# Side-chain swaps in a minibinder against Bdellovibrionales guanylate kinase

Target, guanylate kinase from Bdellovibrionales: MQKAFFLIVGPSGVGKTSLIKRLLADFPNKIYDTITCTTRSMRPGEQEGQPYYFLTDQRFMELTKESYFAEWAVVHGYKYGTPKEELEKAWKKGFLIIMDIDIQGAQTLMKNYDLVSIFIHPPHIDSLIKRLNQRDDGKAANLEKRMETAIKEIDLAHKCSYEIVNDNLEDAYAQLKKLVEESLNRL

Starting binder: VFRISPKYRRQLRKLKPGFKAIRKALKQARKAARDGDGDDDDDELDEKVRSIIRSQLEALRRILQ

Co-folded model of the target and the binder:
């Protein structure tokens, strides 16, 4: 008996969020997008649990020492982490969990959990290179960091269970939906 | 279905060696700046590194397309 756990991976801007939003809309009582913790401040229009549990840095670090998180990472200067209990609560209710997280968190989950990982590719490989070159970041370290992130993403693609090219959103969604339906049918 | 095309996969295979070449060029540029008689300041080295990355990425993009 297997816990249904899907991880969506891919470069920023490739359409991951749109694909996940459509899945949640099509399967509102069968798919769960987990609520994560963050140390960033709540923005106007947000509230506790929507989209995050908002923690102080101190509280986040205490929970880290207690092994509370299934994964956590620093993203743009703020900590983000997925509570283990959010995963377990969703599985106890019979939900398929779907997640879109940063590459470090993705690597942690792929190491520690039995999951279906799906890498979403841009329509053309050269667009990855073009995006790396488009913005003047000011400092070489920033450009070099973006390059190193792209390398890690490409390496991760080869380790994923499936790869989908998002050339047409409807076609990419149909492929993703088929995988999700197959997993839901085994529950 | 859930397979990327053979053309797309061939292009993916070129990315890793391309990035490795860029890393090597950066290592060599930084070593030369440390070993040289003149003092490239941090801004000059920064611009050299950015120039290497951008030109090498553009060369790689052209090879892919």
């Amino acid at each position: 008996m297997q816990k249904a756990f899907f991880l969506i991976v891919g470069p920023s801007g490739v359409g991951k969020t749109s694909l996940i939003k459509r899945l949640l809309a099509d399967f509102p009582n069968k798919i769960y997008d987990t609520i994560t913790c963050t140390t960033r401040s709540m923005r106007p229009g947000e509230q506790e649990g929507q989209p995050y549990y908002f923690l102080t840095d101190q509280r986040f670090m205490e929970l880290t020492k207690e092994s509370y998180f299934a994964e956590w990472a620093v993203v743009h200067g703020y900590k983000y982490g997925t509570p283990k209990e959010e995963l377990e609560k969703a599985w106890k209710k019979g939900f398929l969990i779907i997640m879109d997280i940063d590459i470090q968190g993705a690597q942690t989950l792929m190491k520690n959990y039995d999951l279906v990982s799906i890498f979403i590719h841009p329509p053309h490989i050269d667009s990855l290179i073009k995006r790396l070159n488009q913005r003047d970041d000011g400092k070489a370290a920033n450009l070099e960091k973006r390059m190193e992130t792209a390398i890690k993403e490409i390496d991760l693609a080869h380790k994923c269970s499936y790869e989908i090219v998002n050339d047409n959103l409807e076609d990419a969604y149909a492929q993703l939906k088929k995988l999700v339906e197959e997993s839901l049918n085994r529950l | 279905v859930f397979r990327i095309s053979p053309k797309y996969r061939r292009q993916l295979r070129k990315l890793k060696p391309g990035f490795k070449a860029i890393r090597k060029a950066l290592k060599q540029a930084r070593k030369a700046a440390r070993d040289g008689d003149g003092d490239d300041d941090d801004d000059e080295l920064d611009e050299k590194v950015r120039s290497i990355i951008r030109s090498q990425l553009e060369a790689l993009r052209r090879i892919l397309q």

The site lay mainly on the target helices spanning Ile125 to Asn133 and Ala140 to His158, with strand residues His121, Tyr162, Glu163 and Val165 alongside. The 65-residue binder met it with an N-terminal loop and two helices. Below, residues numbered up to 65 are the binder's, and higher numbers are the target's.

All structures, and the effects of all sequence changes, were computed rather than measured. Each candidate was built on and compared with the template, meaning the best design up to that point.

(1) The predicted outcome of E58M with L60V was a loss in engagement of the target. Both positions lay in helix 2, where Glu58 had only grazed Asn133 and Leu60 had grazed Ile129. Met58 found no lasting partner, and Val60 remained marginal. Valine favors helices less than leucine does, which may have mattered, but the contacts gave no clear explanation. The template was kept.

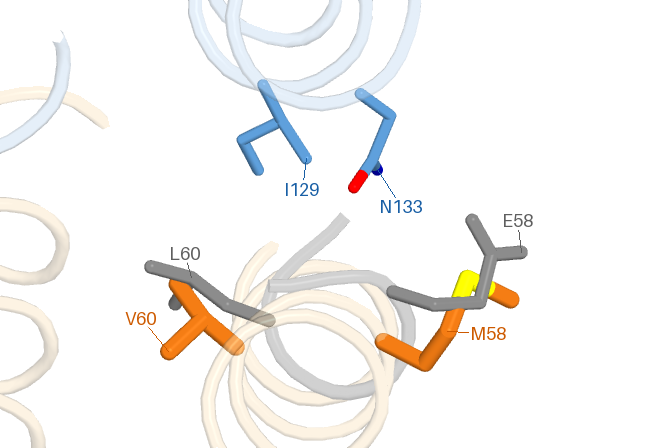
Swaps E58M and L60V near target Ile129 and Asn133, with old side chains in gray, new ones in orange and target residues in blue. Each close-up shows one of several predicted models, with close polar atoms joined by dashes; the text follows the consensus of the predictions, so the two can differ.

(2) With I4T and Q65Y, predicted binding weakened greatly. Ile4, in the N-terminal loop, had rested against His121 and Val165, and the C-terminal Gln65 against Asp126. The candidate could not be placed reliably on the target, so its contacts were unknown. A hydroxyl may have suited the contact with Val165 poorly, although the bulky Tyr65 could also have been responsible. Both swaps were dropped.

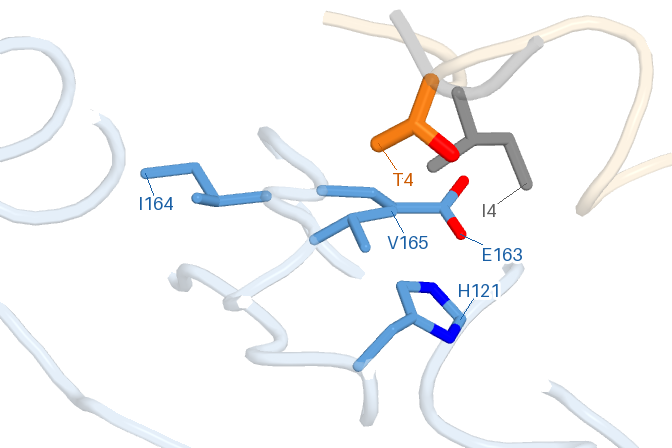
Swap I4T, laid onto the template's pose, with target His121, Glu163, Ile164 and Val165.

(3) The F2L, Q11K candidate was expected to bind more strongly than the template. In the loop, Leu2 retained the contacts of Phe2 with Tyr162 and Leu179, though not with Gln175. In helix 1, Lys11 lay more loosely against Ile125 than Gln11 had. Elsewhere, Phe19 reached Ala150 and Leu64 reached Asp126, while Tyr8 lost His124. Leucine may have fitted the hydrophobic patch more easily than a rigid ring, but the swaps were not separated. This candidate became the template.

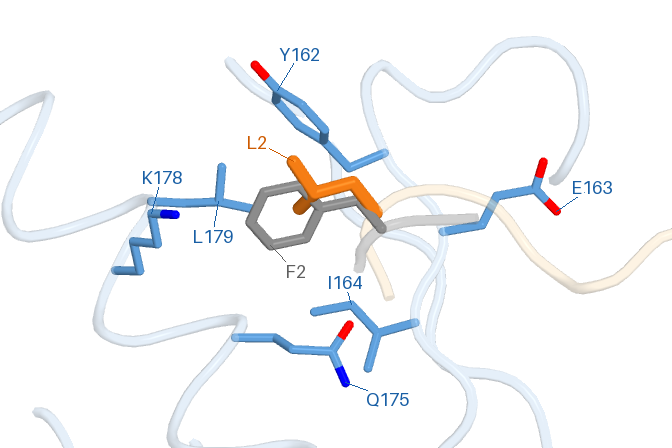
Swap F2L with target Tyr162, Glu163, Ile164, Gln175, Lys178 and Leu179.

(4) Together, L15V, K20L and V49M seemed to help binding in the prediction. In helix 1, Leu15 had spanned Ile125, Ile129 and Ile154, whereas Val15 kept only Ile154. Neither Lys20 nor Leu20 made a consistent contact. In helix 2, Met49 merely brushed Ala140 and Glu144, where Val49 had sat against Ala140. These sparser contacts did not account for the gain. All three swaps were carried forward.

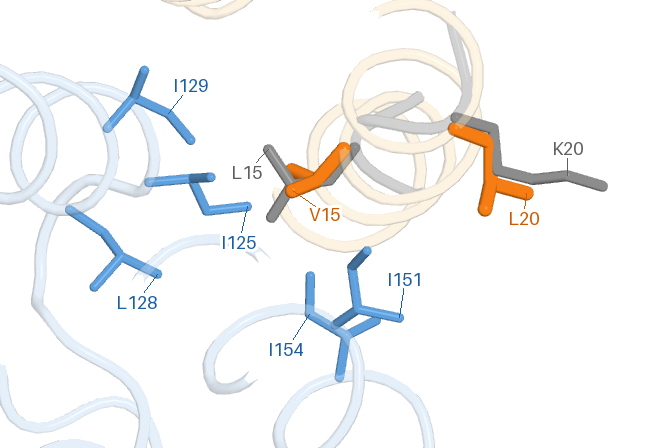
Swaps L15V and K20L with target Ile125, Leu128, Ile129, Ile151 and Ile154.

(5) Y8L and R61K, placed in the template, shifted modelled binding unfavorably. Tyr8, in helix 1, had lain against His121, Ile125 and Val165 while hydrogen bonding to the backbone of Pro122. Leu8 lacked the hydroxyl and scarcely reached those side chains. In helix 2, Arg61 had covered Asp126, Ile129 and Lys130, but Lys61 only skimmed Ile129. Either loss of reach could have explained the result, and the template stood.

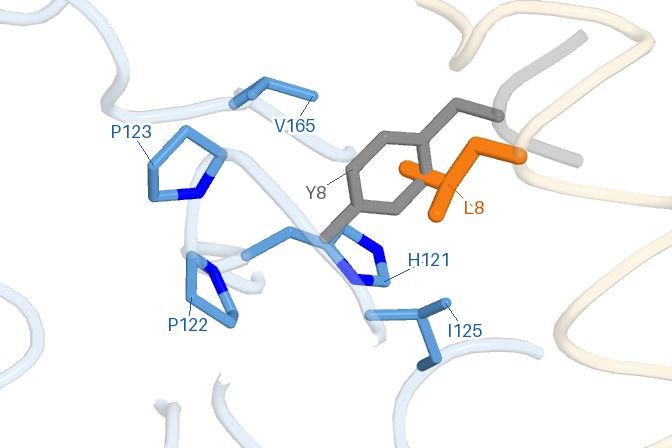
Swap Y8L with target His121, Pro122, Pro123, Ile125 and Val165.

(6) D46E yielded a binder predicted to grip the target about as firmly as the template. Asp46, in helix 2, had touched Lys139 and hydrogen bonded to the backbone of Ala140. Glu46 preserved both interactions and also leaned on Ala140, while Ile53 lost Glu144. A carboxylate of either length could apparently accept the backbone hydrogen bond. Asp46 was retained.

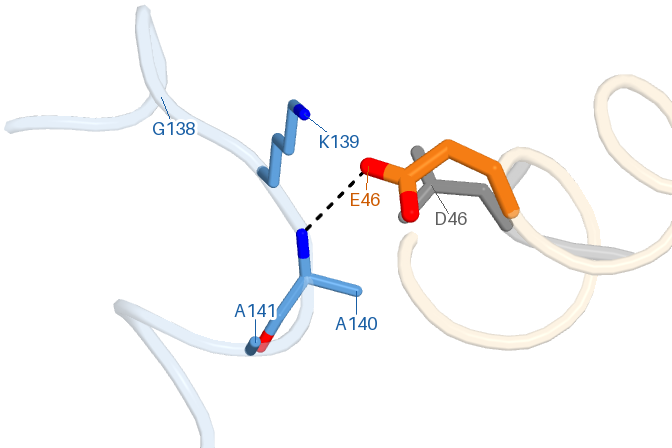
Swap D46E with target Gly138, Lys139, Ala140 and Ala141.

(7) The computed outcome of R23I was an improvement in target engagement. Arg23, in helix 1, had formed a salt bridge with Glu148, whereas Ile23 nestled against both Met147 and Glu148. Leu20 now met Ile151, Lys11 met Ile125 and Ile53 met Ala140, although a few other contacts lapsed, including the hydrogen bond from Arg54 to the Asn133 backbone. Covering Met147 was plausibly worth more than the ion pair, since water competes for charged groups at a protein surface. Ile23 entered the template.

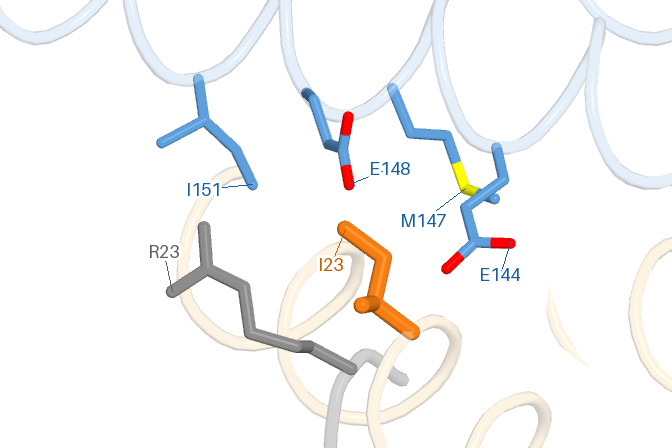
Swap R23I with target Glu144, Met147, Glu148 and Ile151.

(8) With K11A and R30L, modelled binding fell sharply. Both positions were in helix 1, where Lys11 had lain along Ile125 and Arg30 had formed a salt bridge with Glu144. No dependable bound arrangement emerged. Alanine offered little to cover Ile125 and leucine could not pair with a carboxylate, so either swap might have loosened the helix from the target. Neither was kept.

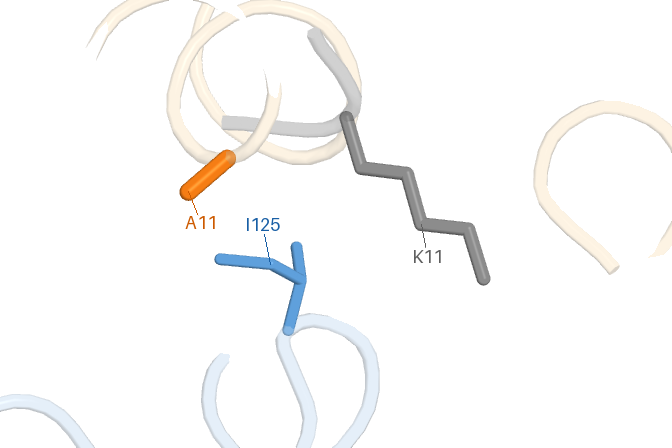
Swap K11A, laid onto the template's pose, beside target Ile125.

(9) The candidate combining L2F, V15A and I23R was expected to bind more weakly than the template. Leu2 had by now been touching Tyr162, Ile164, Gln175 and Leu179, of which Phe2 kept only Leu179. Ala15 fell almost out of reach of Ile154. Arg23 regained its salt bridge with Glu148 but gave up Met147, and Leu20 lost Ile151. Since I23R undid a swap that had helped on its own, it probably contributed, alongside thinner hydrophobic contact at the other two positions. The template was unchanged.

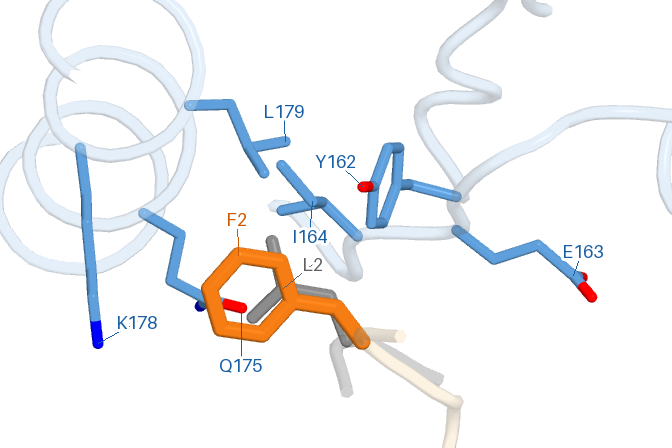
Swap L2F with target Tyr162, Glu163, Ile164, Gln175, Lys178 and Leu179.

(10) I4V with P17E appeared to help predicted binding. Val4 stayed against His121 and exchanged the Val165 contact of Ile4 for one with Glu163. Its neighbor Arg3 gained a hydrogen bond to the Ser161 backbone, and Lys16 reached Ile154. Position 17 had no stable target contact before or after, but removing a proline from helix 1 may have steadied it. A closer fit of the loop was also possible. Both swaps joined the template.

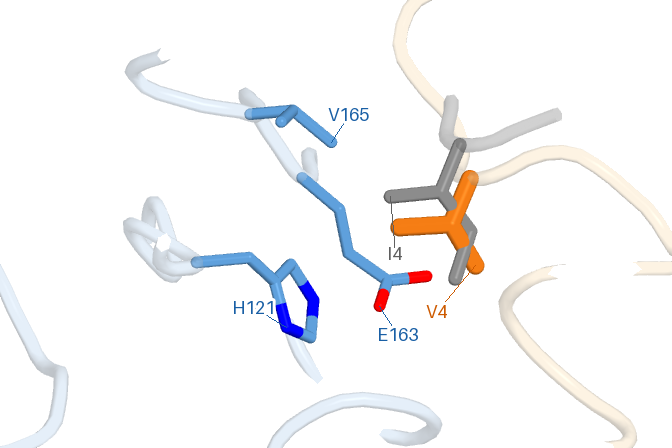
Swap I4V with target His121, Glu163 and Val165.

(11) Introducing L2S and Y8L moved computed binding in an unfavorable direction. Ser2 hydrogen bonded to Gln175, but gave up the contacts of Leu2 with Tyr162 and Leu179 and its backbone pairing with Glu163. Arg3 lost its bond to Ser161, although Val1 reached Tyr162. Leu8 again forfeited the Pro122 hydrogen bond and only brushed Ile125 and Val165. The new polar contacts apparently did not compensate for these losses, and both swaps were discarded.

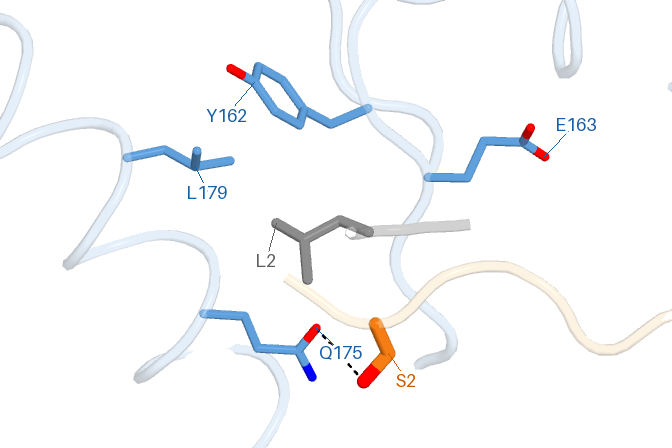
Swap L2S with target Tyr162, Glu163, Gln175 and Leu179.

(12) R30Y with D46V gave a binder predicted to hold the target far less firmly. Tyr30 lost the Glu144 salt bridge, Val46 lost Lys139 and the hydrogen bond to Ala140, and neither found another partner. Nearby, Leu26 parted from Glu144, Arg50 from Ala140 and Ile53 from Met147. The two polar residues had probably secured this end of the helix pair, though their shares could not be separated. The template remained in place.

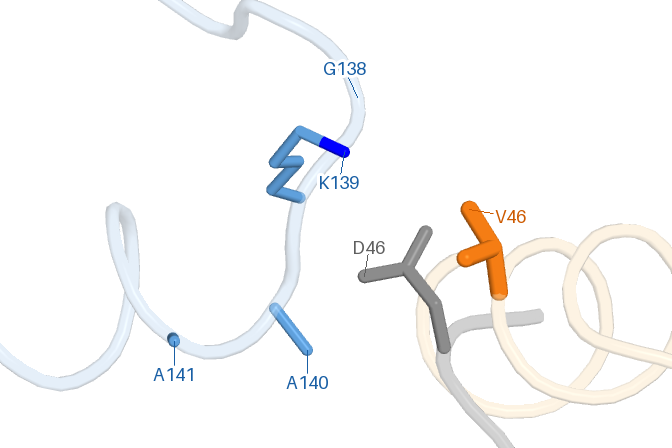
Swap D46V with target Gly138, Lys139, Ala140 and Ala141.

(13) The modelled outcome of I23L with D43S was essentially no change in engagement. Leu23 kept the contacts of Ile23 with Met147 and Glu148 and added Glu144. In helix 2, Asp43 had been only fleetingly near Lys139, and Ser43 made no regular contact. Either branched hydrophobic residue thus seemed adequate at position 23. Neither swap was adopted.

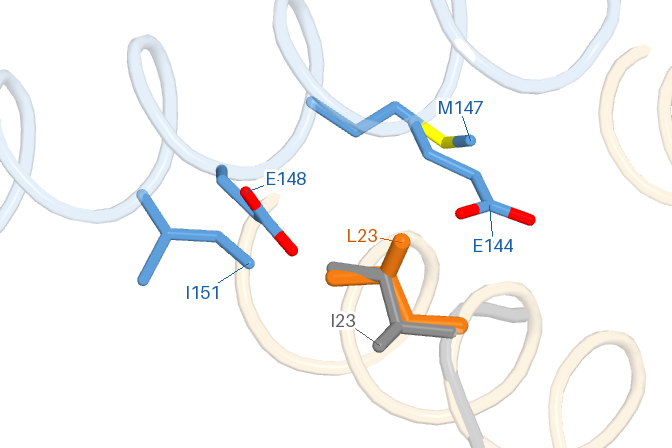
Swap I23L with target Glu144, Met147, Glu148 and Ile151.

(14) With I53Y, predicted binding weakened. Ile53, in helix 2, had fitted against Ala140, Leu143 and Met147. Tyr53 kept the last two but reached Leu132 in place of Ala140. This lone swap suggested that the hydrophobic patch suited a compact aliphatic side chain better than a long ring with a polar tip. Ile53 stayed.

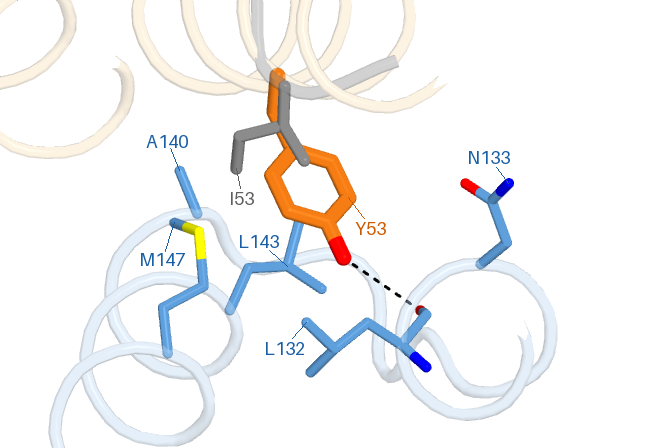
Swap I53Y with target Leu132, Asn133, Ala140, Leu143 and Met147.

(15) The K27T candidate was expected to bind on a par with the template. Neither lysine nor threonine at this helix 1 position contacted the target consistently, which probably explained why the lost positive charge mattered little despite the nearby Glu144. Lys27 was kept.

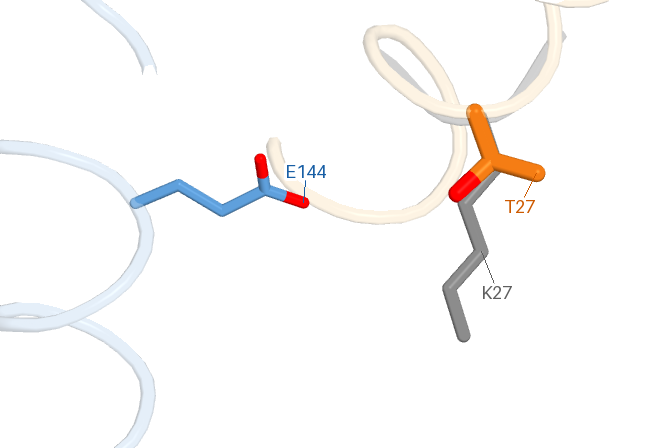
Swap K27T near target Glu144.

(16) V15M with L60E seemed to hurt binding in the prediction. Val15 had touched only Ile154, while Met15 also reached Ile125, Leu128 and Ile129. Glu60 lay against Ile129 as Leu60 had, but brought a charge to that hydrophobic side chain. Helix 2 gained contacts with Asp126 and Asn133, while Met49 lost Ala140. Crowding by methionine or poor hydration of the glutamate may have outweighed the added contacts. The template was retained.

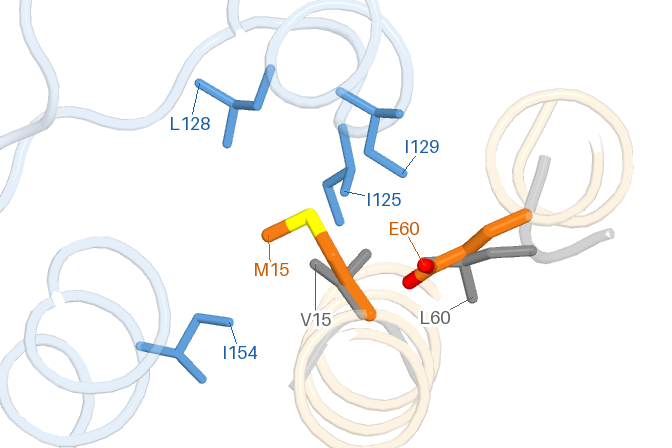
Swaps V15M and L60E with target Ile125, Leu128, Ile129 and Ile154.

(17) L12F and F19L, both in helix 1, shifted predicted binding unfavorably. Phe12 extended beyond Ile125 and Ile154, the partners of Leu12, to Phe119, His121, Leu128 and Ala157. Leu19 kept Leu132, Met147 and Ile151 but lost the contacts of Phe19 with Ile129 and Ala150. Val4 also lost Glu163, and Ile23 lost Glu148. The smaller residue may have underfilled the space between the target helices, or the new ring may have displaced the binder. Neither swap was carried forward.

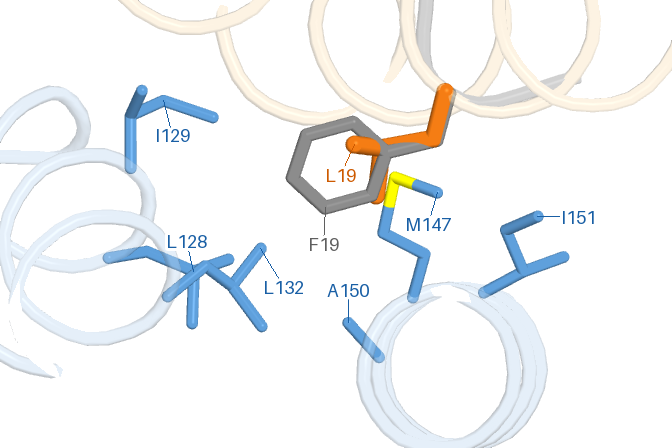
Swap F19L with target Leu128, Ile129, Leu132, Met147, Ala150 and Ile151.

The best design overall was candidate 10, which carried F2L, I4V, Q11K, L15V, P17E, K20L, R23I and V49M. Its interface was modelled with confidence, and its predicted binding was far better than that of the starting binder.

Final binder: VLRVSPKYRRKLRKVKEGFLAIIKALKQARKAARDGDGDDDDDELDEKMRSIIRSQLEALRRILQ

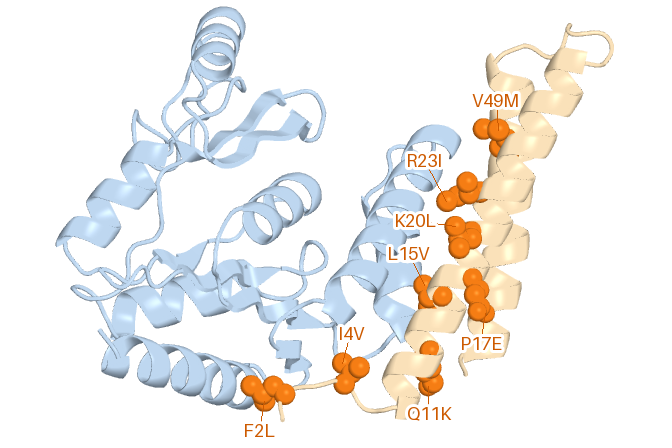
The final complex, with the target in pale blue, the binder in pale orange and side chains that differ from the start as orange spheres.

The predictions favored a binder that covered the hydrophobic faces of the two target helices with suitably sized side chains. Phe19 lay at the center, among Ile129, Leu132, Met147, Ala150 and Ile151, with Leu12 and Val15 against Ile154 and Leu57, Leu60 and Leu64 along Ile129 and Ile125. Single swaps gave the clearest guidance: isoleucine was preferred to arginine at position 23 and to tyrosine at position 53, both beside Met147. In the loop, the favored designs had leucine at position 2 against Tyr162 and Leu179, and a small nonpolar residue at position 4 against His121.

Around this core, the predictions favored keeping Tyr8 for the Pro122 backbone, Arg30 for Glu144, and aspartate or glutamate at position 46 for the Ala140 backbone. The salt bridges from Arg9 to Glu163 and from Lys16 to Asp155 were present at both start and finish but were never tested. Candidates that removed the tested polar anchors, put polar residues at positions 2, 4 or 60, or added bulk at positions 12 or 15 were disfavored, though each carried another swap that could have shared the blame.